Editing a minibinder against the ribonuclease VapC

The starting design was a helical minibinder of 92 residues that lay with its third helix across its target, the ribonuclease VapC from Alphaproteobacteria.

Target sequence: MALIVDASVALVWFLPDEESPVADAVLRRLSGERAVVPDLFWHEMRNVLIAACRRQRISRAEVDQSMTRLTQLALDTVSVFDSSLILDLAERHRPTAYDAAYLALAIEAKLPLATLDKRPAEAAAREGVEELR

Starting binder sequence: MLQDYIKLVAKSEEEGKIFYDLFMKYFYEWKEKVRKELEEKYGHHHHYYFDENNLFAIFLIFHPKFRYKKKKENPKLTLIEIVHMFHEYMMN

In silico complex, binder last:
Amino acid sequence: MALIVDASVALVWFLPDEESPVADAVLRRLSGERAVVPDLFWHEMRNVLIAACRRQRISRAEVDQSMTRLTQLALDTVSVFDSSLILDLAERHRPTAYDAAYLALAIEAKLPLATLDKRPAEAAAREGVEELR
Amino acid sequence: MLQDYIKLVAKSEEEGKIFYDLFMKYFYEWKEKVRKELEEKYGHHHHYYFDENNLFAIFLIFHPKFRYKKKKENPKLTLIEIVHMFHEYMMN
């Protein structure tokens, strides 16, 4: 029992001005299920939190605390090395390479994908990947 | 992790004990709810893992976000009141 979680879901947990019933439902599931994320997830989260800090939505202390809390969640980091699949998905669905990596992981692992981004969600549906909405 | 947090935030040993007892009570209630849901959905579950530290990690995310929002409305919320609200959040 596991699910793929992307940065669009996870950022809602840490940004005080963000709300999503979907992100709440995913967070509740992590108390009993494991999340699987690609390596790039961590770079995305740092970038999003730093950008929020620069816009004064959160403090630097809150960035540090959020990253600590994120590492304490039941997240499994998996390396995605199949560039051929990623590039095929990016060409077929026109998502970024980042979004294609999440989709490739979901396909290979046969796991549902949790995302709040419309384009990755549409691409997941076309590939027969279960979406958590 | 839970007991270390209690040492940092509880105003007294009594408050710390009450918080711990409530959190563990809510953990077991939540665990039973999820166990039943998985049995109903799948008829038989192969293996699942419930750890109070996983629930506590979620509480640590919930608490700052909720406290930020509620601090504008009710700055006197106690740690115990927040645990009750977290229970409602998780059972929803």

In the middle of that helix, binder I61 rested against target W13, F14, L27, R69 and L73, while binder I58 covered target L27, L30 and S31. Farther along, binder K65 hydrogen-bonded to the target backbone at V12 and E18, and binder K69 formed a salt bridge with target E19. From the fourth helix, Y89 hydrogen-bonded to target D24 and R28. All structures and changes in binding described here were computed, and none was measured in an experiment. Each round edited the best design so far, called the parent.

Round 1 combined H47M and L55Q and scored far below the parent. Binder H47, in a loop, had made no lasting contact, and L55, in helix 3, had only grazed target S31. The variant could not be placed reliably on the target, so its contacts offered no explanation.

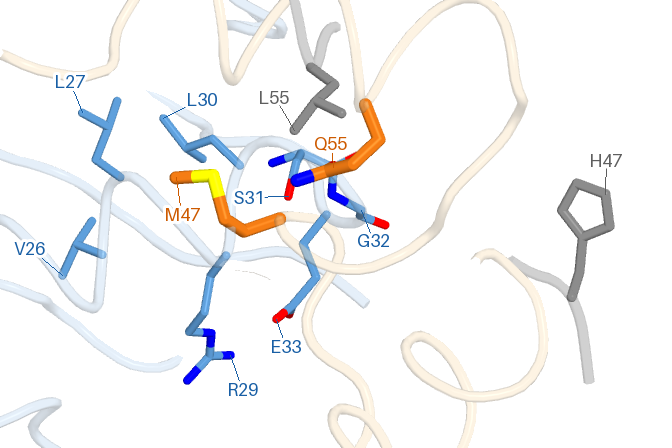
H47M and L55Q overlaid on the parent's pose near target L30, S31 and G32, with old side chains gray, new ones orange and target residues blue. These views use one predicted model apiece and draw its polar contacts as dashes; the discussion ignores those that don't recur across predictions.

Round 2 paired R67F in helix 3 with F86N in helix 4 and scored far above the parent. Neither position held a steady contact before or after, but the binder shifted. Its L38 now met target G32 and its Y49 packed against and hydrogen-bonded to target R34, while some contacts, including binder W30 with target S31, disappeared. The edits may have acted indirectly, by altering how the binder's helices fitted together. Both were carried forward.

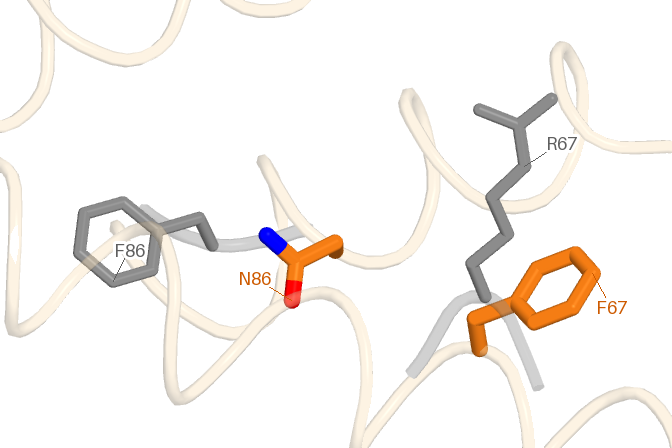
R67F and F86N, with no target residue near enough to draw.

In round 3, L55E and Y89L were predicted to be very harmful together. Binder L55 had leaned on target S31, and Y89 had bonded to target D24 and R28. No dependable pose emerged. Leucine lacks tyrosine's hydroxyl, and glutamate brought charge to a packing site, so either edit could have contributed.

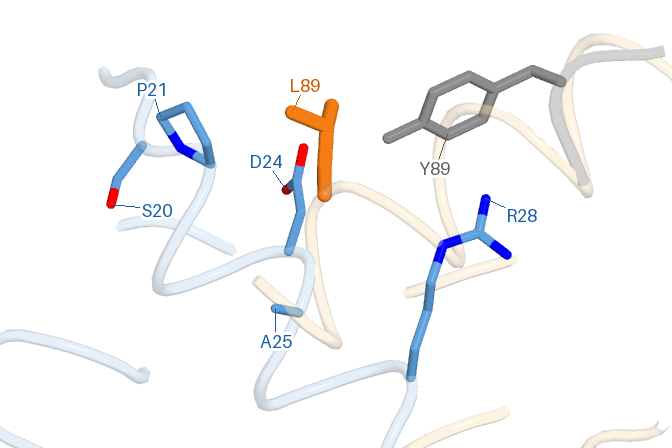
Y89L overlaid on the parent's pose near target D24, A25 and R28.

Round 4 introduced A57L and L60F in helix 3, and the pair scored below the parent. Binder L57 added target R69 to alanine's contacts with Q72 and L73, and F60 stayed against R69. Elsewhere, binder Y49 lost its hydrogen bond to target R34, and binder N54 and I58 lost packing on target A74 and L73, respectively. The extra bulk may have kept the helix from settling closely.

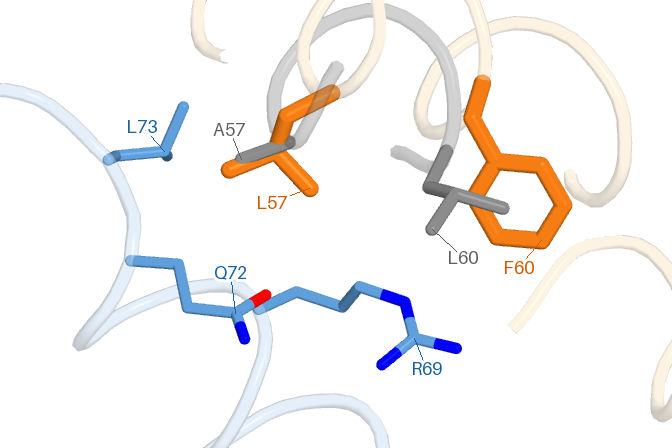
A57L and L60F beside target R69, Q72 and L73.

The loop edits of round 5, Y49F and K76E, were predicted to be helpful and entered the parent. Without the hydroxyl, binder F49 gave up the hydrogen bond to target R34, but it still packed against G32, R34 and A74 and added E33. Binder L8 also reached target A61. Position 76 made no steady contact in either form. The ring thus appeared to matter more than its hydroxyl, although the gain could not be assigned to one edit.

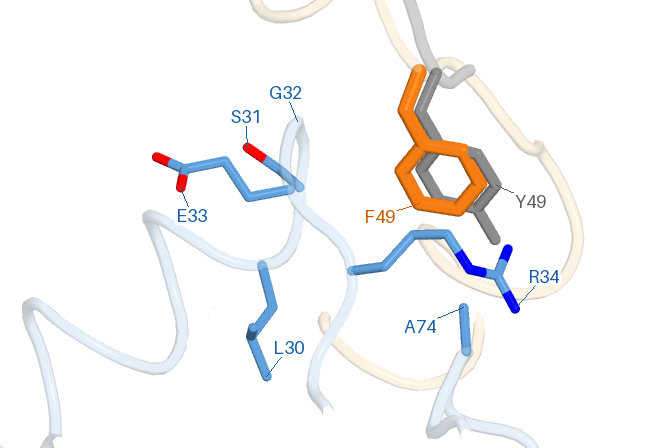
Y49F beside target G32, E33, R34 and A74.

Round 6 made the single edit K65R, which scored far below the parent. The lysine had hydrogen-bonded to the target backbone at V12, L15 and E18, whereas the arginine variant had no trustworthy placement. Both residues are positive, so shape was a likelier cause than charge: lysine's compact ammonium group may fit among backbone carbonyls that cannot accommodate a broad, flat guanidinium.

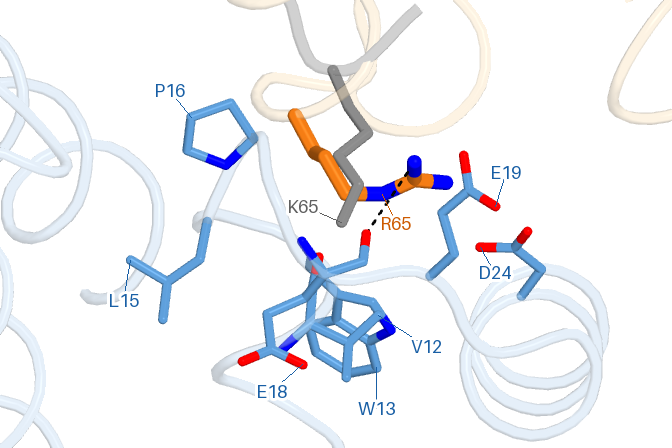
K65R near target V12, L15 and E18.

Round 7 joined Y5H to M90L, a combination predicted to be very harmful. Binder Y5, in helix 1, had only brushed target Q65, and M90, in helix 4, had bonded to target R28 through its backbone, as leucine also could. The variant's pose was uncertain, and these contacts did not explain the drop.

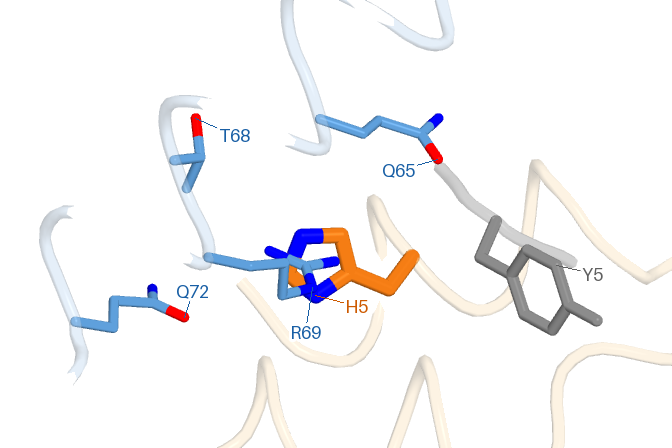
Y5H overlaid on the parent's pose near target Q65, T68 and R69.

With M1I and Y89I, round 8 scored far below the parent. At the binder's amino terminus, a faint touch on target T68 became packing against T68 and R69. However, binder I89 lost tyrosine's hydrogen bonds to target D24 and R28, and binder L8, V34 and L38 lost packing contacts. Removing the tyrosine was the more plausible cause, though it was not tested alone.

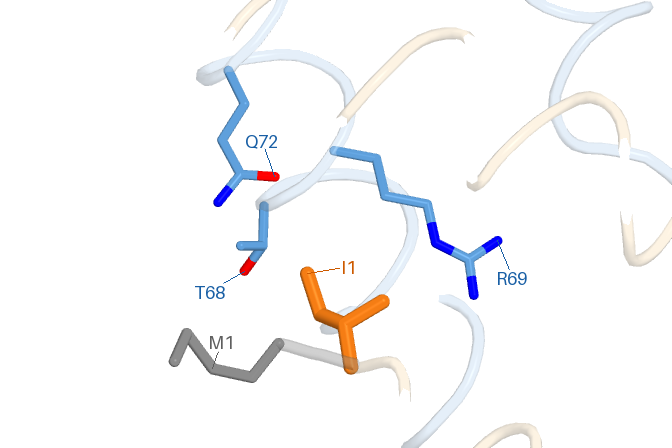
M1I beside target T68, R69 and Q72.

Round 9 tested D4E in helix 1, which was predicted to be harmless but no improvement, so the parent stood. Both residues hydrogen-bonded to target Q65 through the binder's backbone, which probably made the side chain's length unimportant.

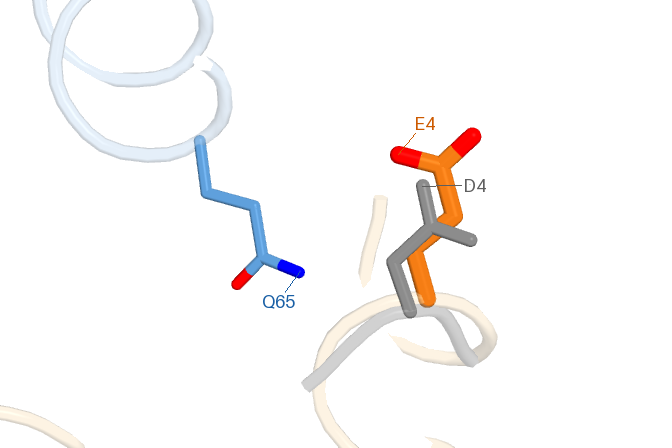
D4E beside target Q65.

In round 10, L60W and K69N together scored far below the parent. Binder L60 had lain against target R69, while K69 by then only skimmed target E19. The variant found no reliable pose. Tryptophan may have been too large, consistent with round 4, but the lost positive charge near E19 could also have mattered.

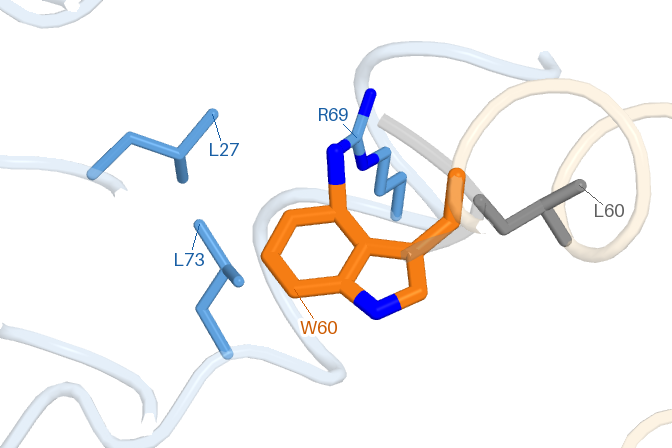
L60W near target L27, R69 and L73.

Round 11 made P64A in helix 3, which scored above the parent and was kept. Proline had made no steady contact, and alanine only grazed target R69. Elsewhere, binder K65 gained packing on target W13 and binder M1 on target T68 and R69, while binder Y68 lost a hydrogen bond to target E62. Proline lacks the amide hydrogen used in helical bonding, so alanine may have allowed a more regular helix beside K65.

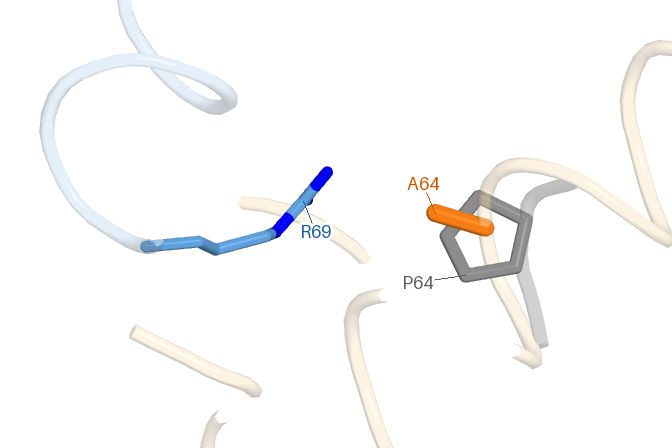
P64A beside target R69.

At the same position, A64L in round 12 was predicted to be harmful. Leucine packed more fully against target R69, but binder D4 and L8 lost contacts with target Q65, and L8 also left target A61. The larger side chain seemed to gain its contact by displacing helix 1.

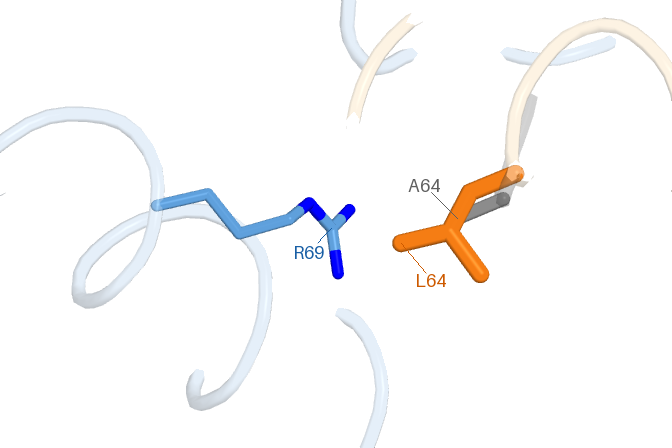
A64L beside target R69.

Round 13 combined D4T with K65D and scored below the parent. Binder T4 kept the backbone bond to target Q65. Binder D65, however, lost lysine's hydrogen bonds to target V12 and E18, and the salt bridge from binder K69 to target E19 also broke. A short carboxylate cannot donate hydrogen bonds to carbonyls, which probably contributed. The drop was smaller than with arginine, again suggesting that charge alone did not govern this site.

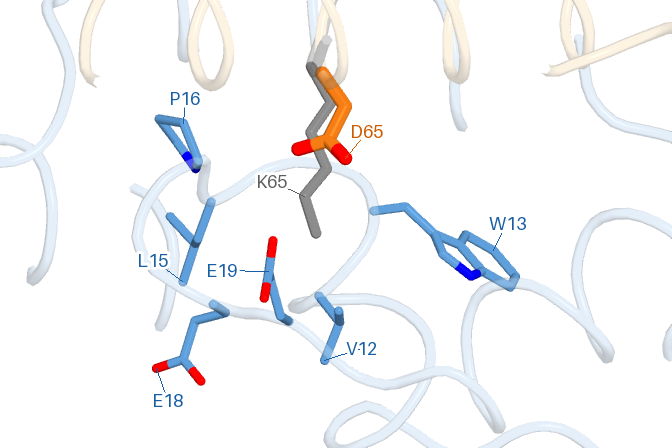
K65D near target V12, W13, P16 and E18.

The edits of round 14, F49I and N54G, were jointly predicted to be harmful. Isoleucine retained none of the ring's packing on target G32, E33, R34 and A74. In helix 3, glycine lost asparagine's hydrogen bonds to the target backbone at L30 and A74 and merely brushed Q72 and L73. Either loss could have accounted for the result.

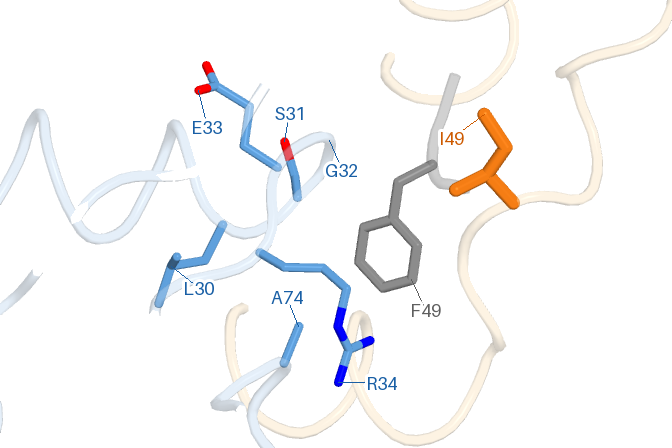
F49I near target G32, E33, R34 and A74.

Round 15 brought I61D and Y89A together and scored far below the parent. The variant could not be positioned with confidence. Aspartate put a charge where isoleucine had met the hydrophobic target residues W13, F14, L27 and L73, and alanine removed the group that bonded to target D24. Both changes were plausibly costly.

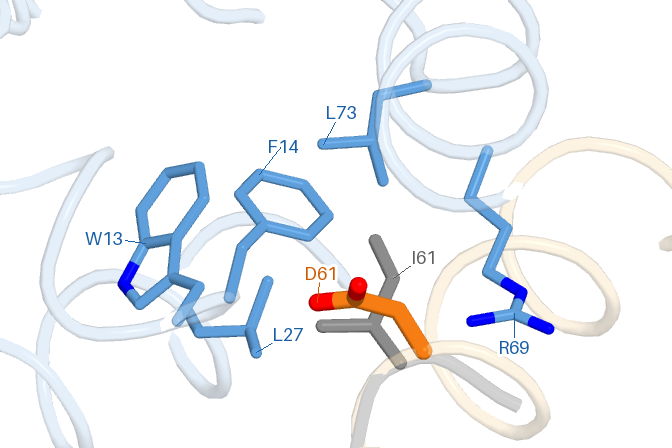
I61D overlaid on the parent's pose near target W13, F14, L27 and L73.

L55A, in round 16, scored about level with the parent and was not adopted. Alanine lost leucine's contact with target S31, and binder W30 replaced V34 against that serine. The leucine's packing therefore seemed dispensable.

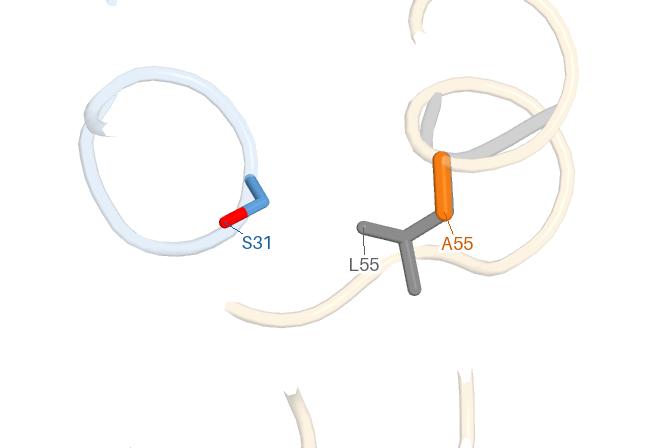
L55A near target S31.

Round 17 paired V34Y with A64G and scored below the parent. In helix 2, tyrosine kept valine's contact with target S31 and added hydrogen bonds to the backbone of S31 and G32, but binder L38 came away from G32. Glycine lost alanine's light touch on target R69, and binder M1 traded packing on target T68 and R69 for a backbone bond to R69. Crowding by tyrosine or loosening of helix 3 by glycine may have outweighed the new bonds.

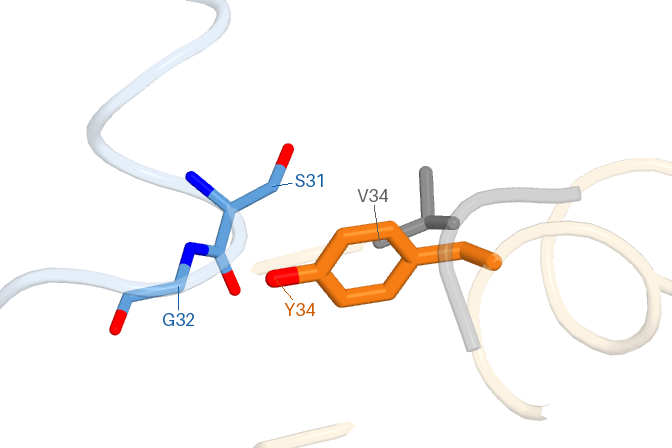
V34Y beside target S31 and G32.

The best design overall was the one from round 11, carrying Y49F, P64A, R67F, K76E and F86N. It scored far above the starting design, and its interface was predicted with confidence.

Final binder sequence: MLQDYIKLVAKSEEEGKIFYDLFMKYFYEWKEKVRKELEEKYGHHHHYFFDENNLFAIFLIFHAKFFYKKKKENPELTLIEIVHMNHEYMMN

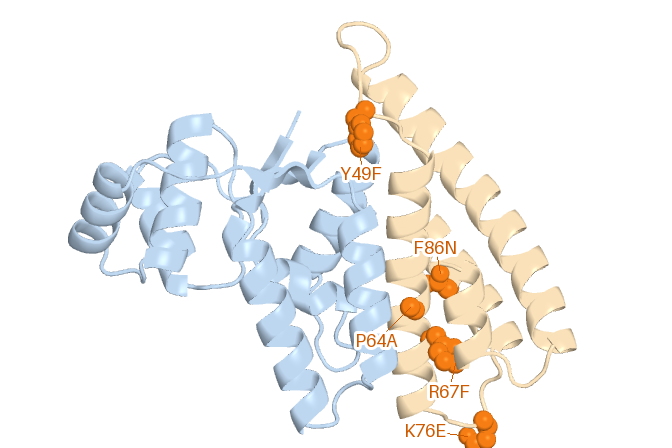
The final complex, with the target pale blue, the binder pale orange and the side chains that differ from the start shown as orange spheres.

For this target, the predictions favored a binder helix that laid hydrophobic I58, I61 and F62 across the surface around target W13, F14, L27, L30 and L73. Hydrogen bonds to the target backbone flanked that core, from asparagine at binder position 54 and lysine at 65, where arginine was no substitute. The preferred design also had an aromatic ring at 49 against target G32 to R34, tyrosine at 89 facing target D24, and a small, helix-forming alanine at 64 rather than proline or leucine. F67 and N86 were favored as a pair despite making no steady contact, while positions 4 and 55 tolerated glutamate and alanine, respectively. On the evidence of paired edits, the predictions disfavored extra bulk at 57 and 60, polar side chains at 55, acidic ones at 61 or 65, glycine at 54 or 64, and aliphatic replacements for the rings at 49 and 89.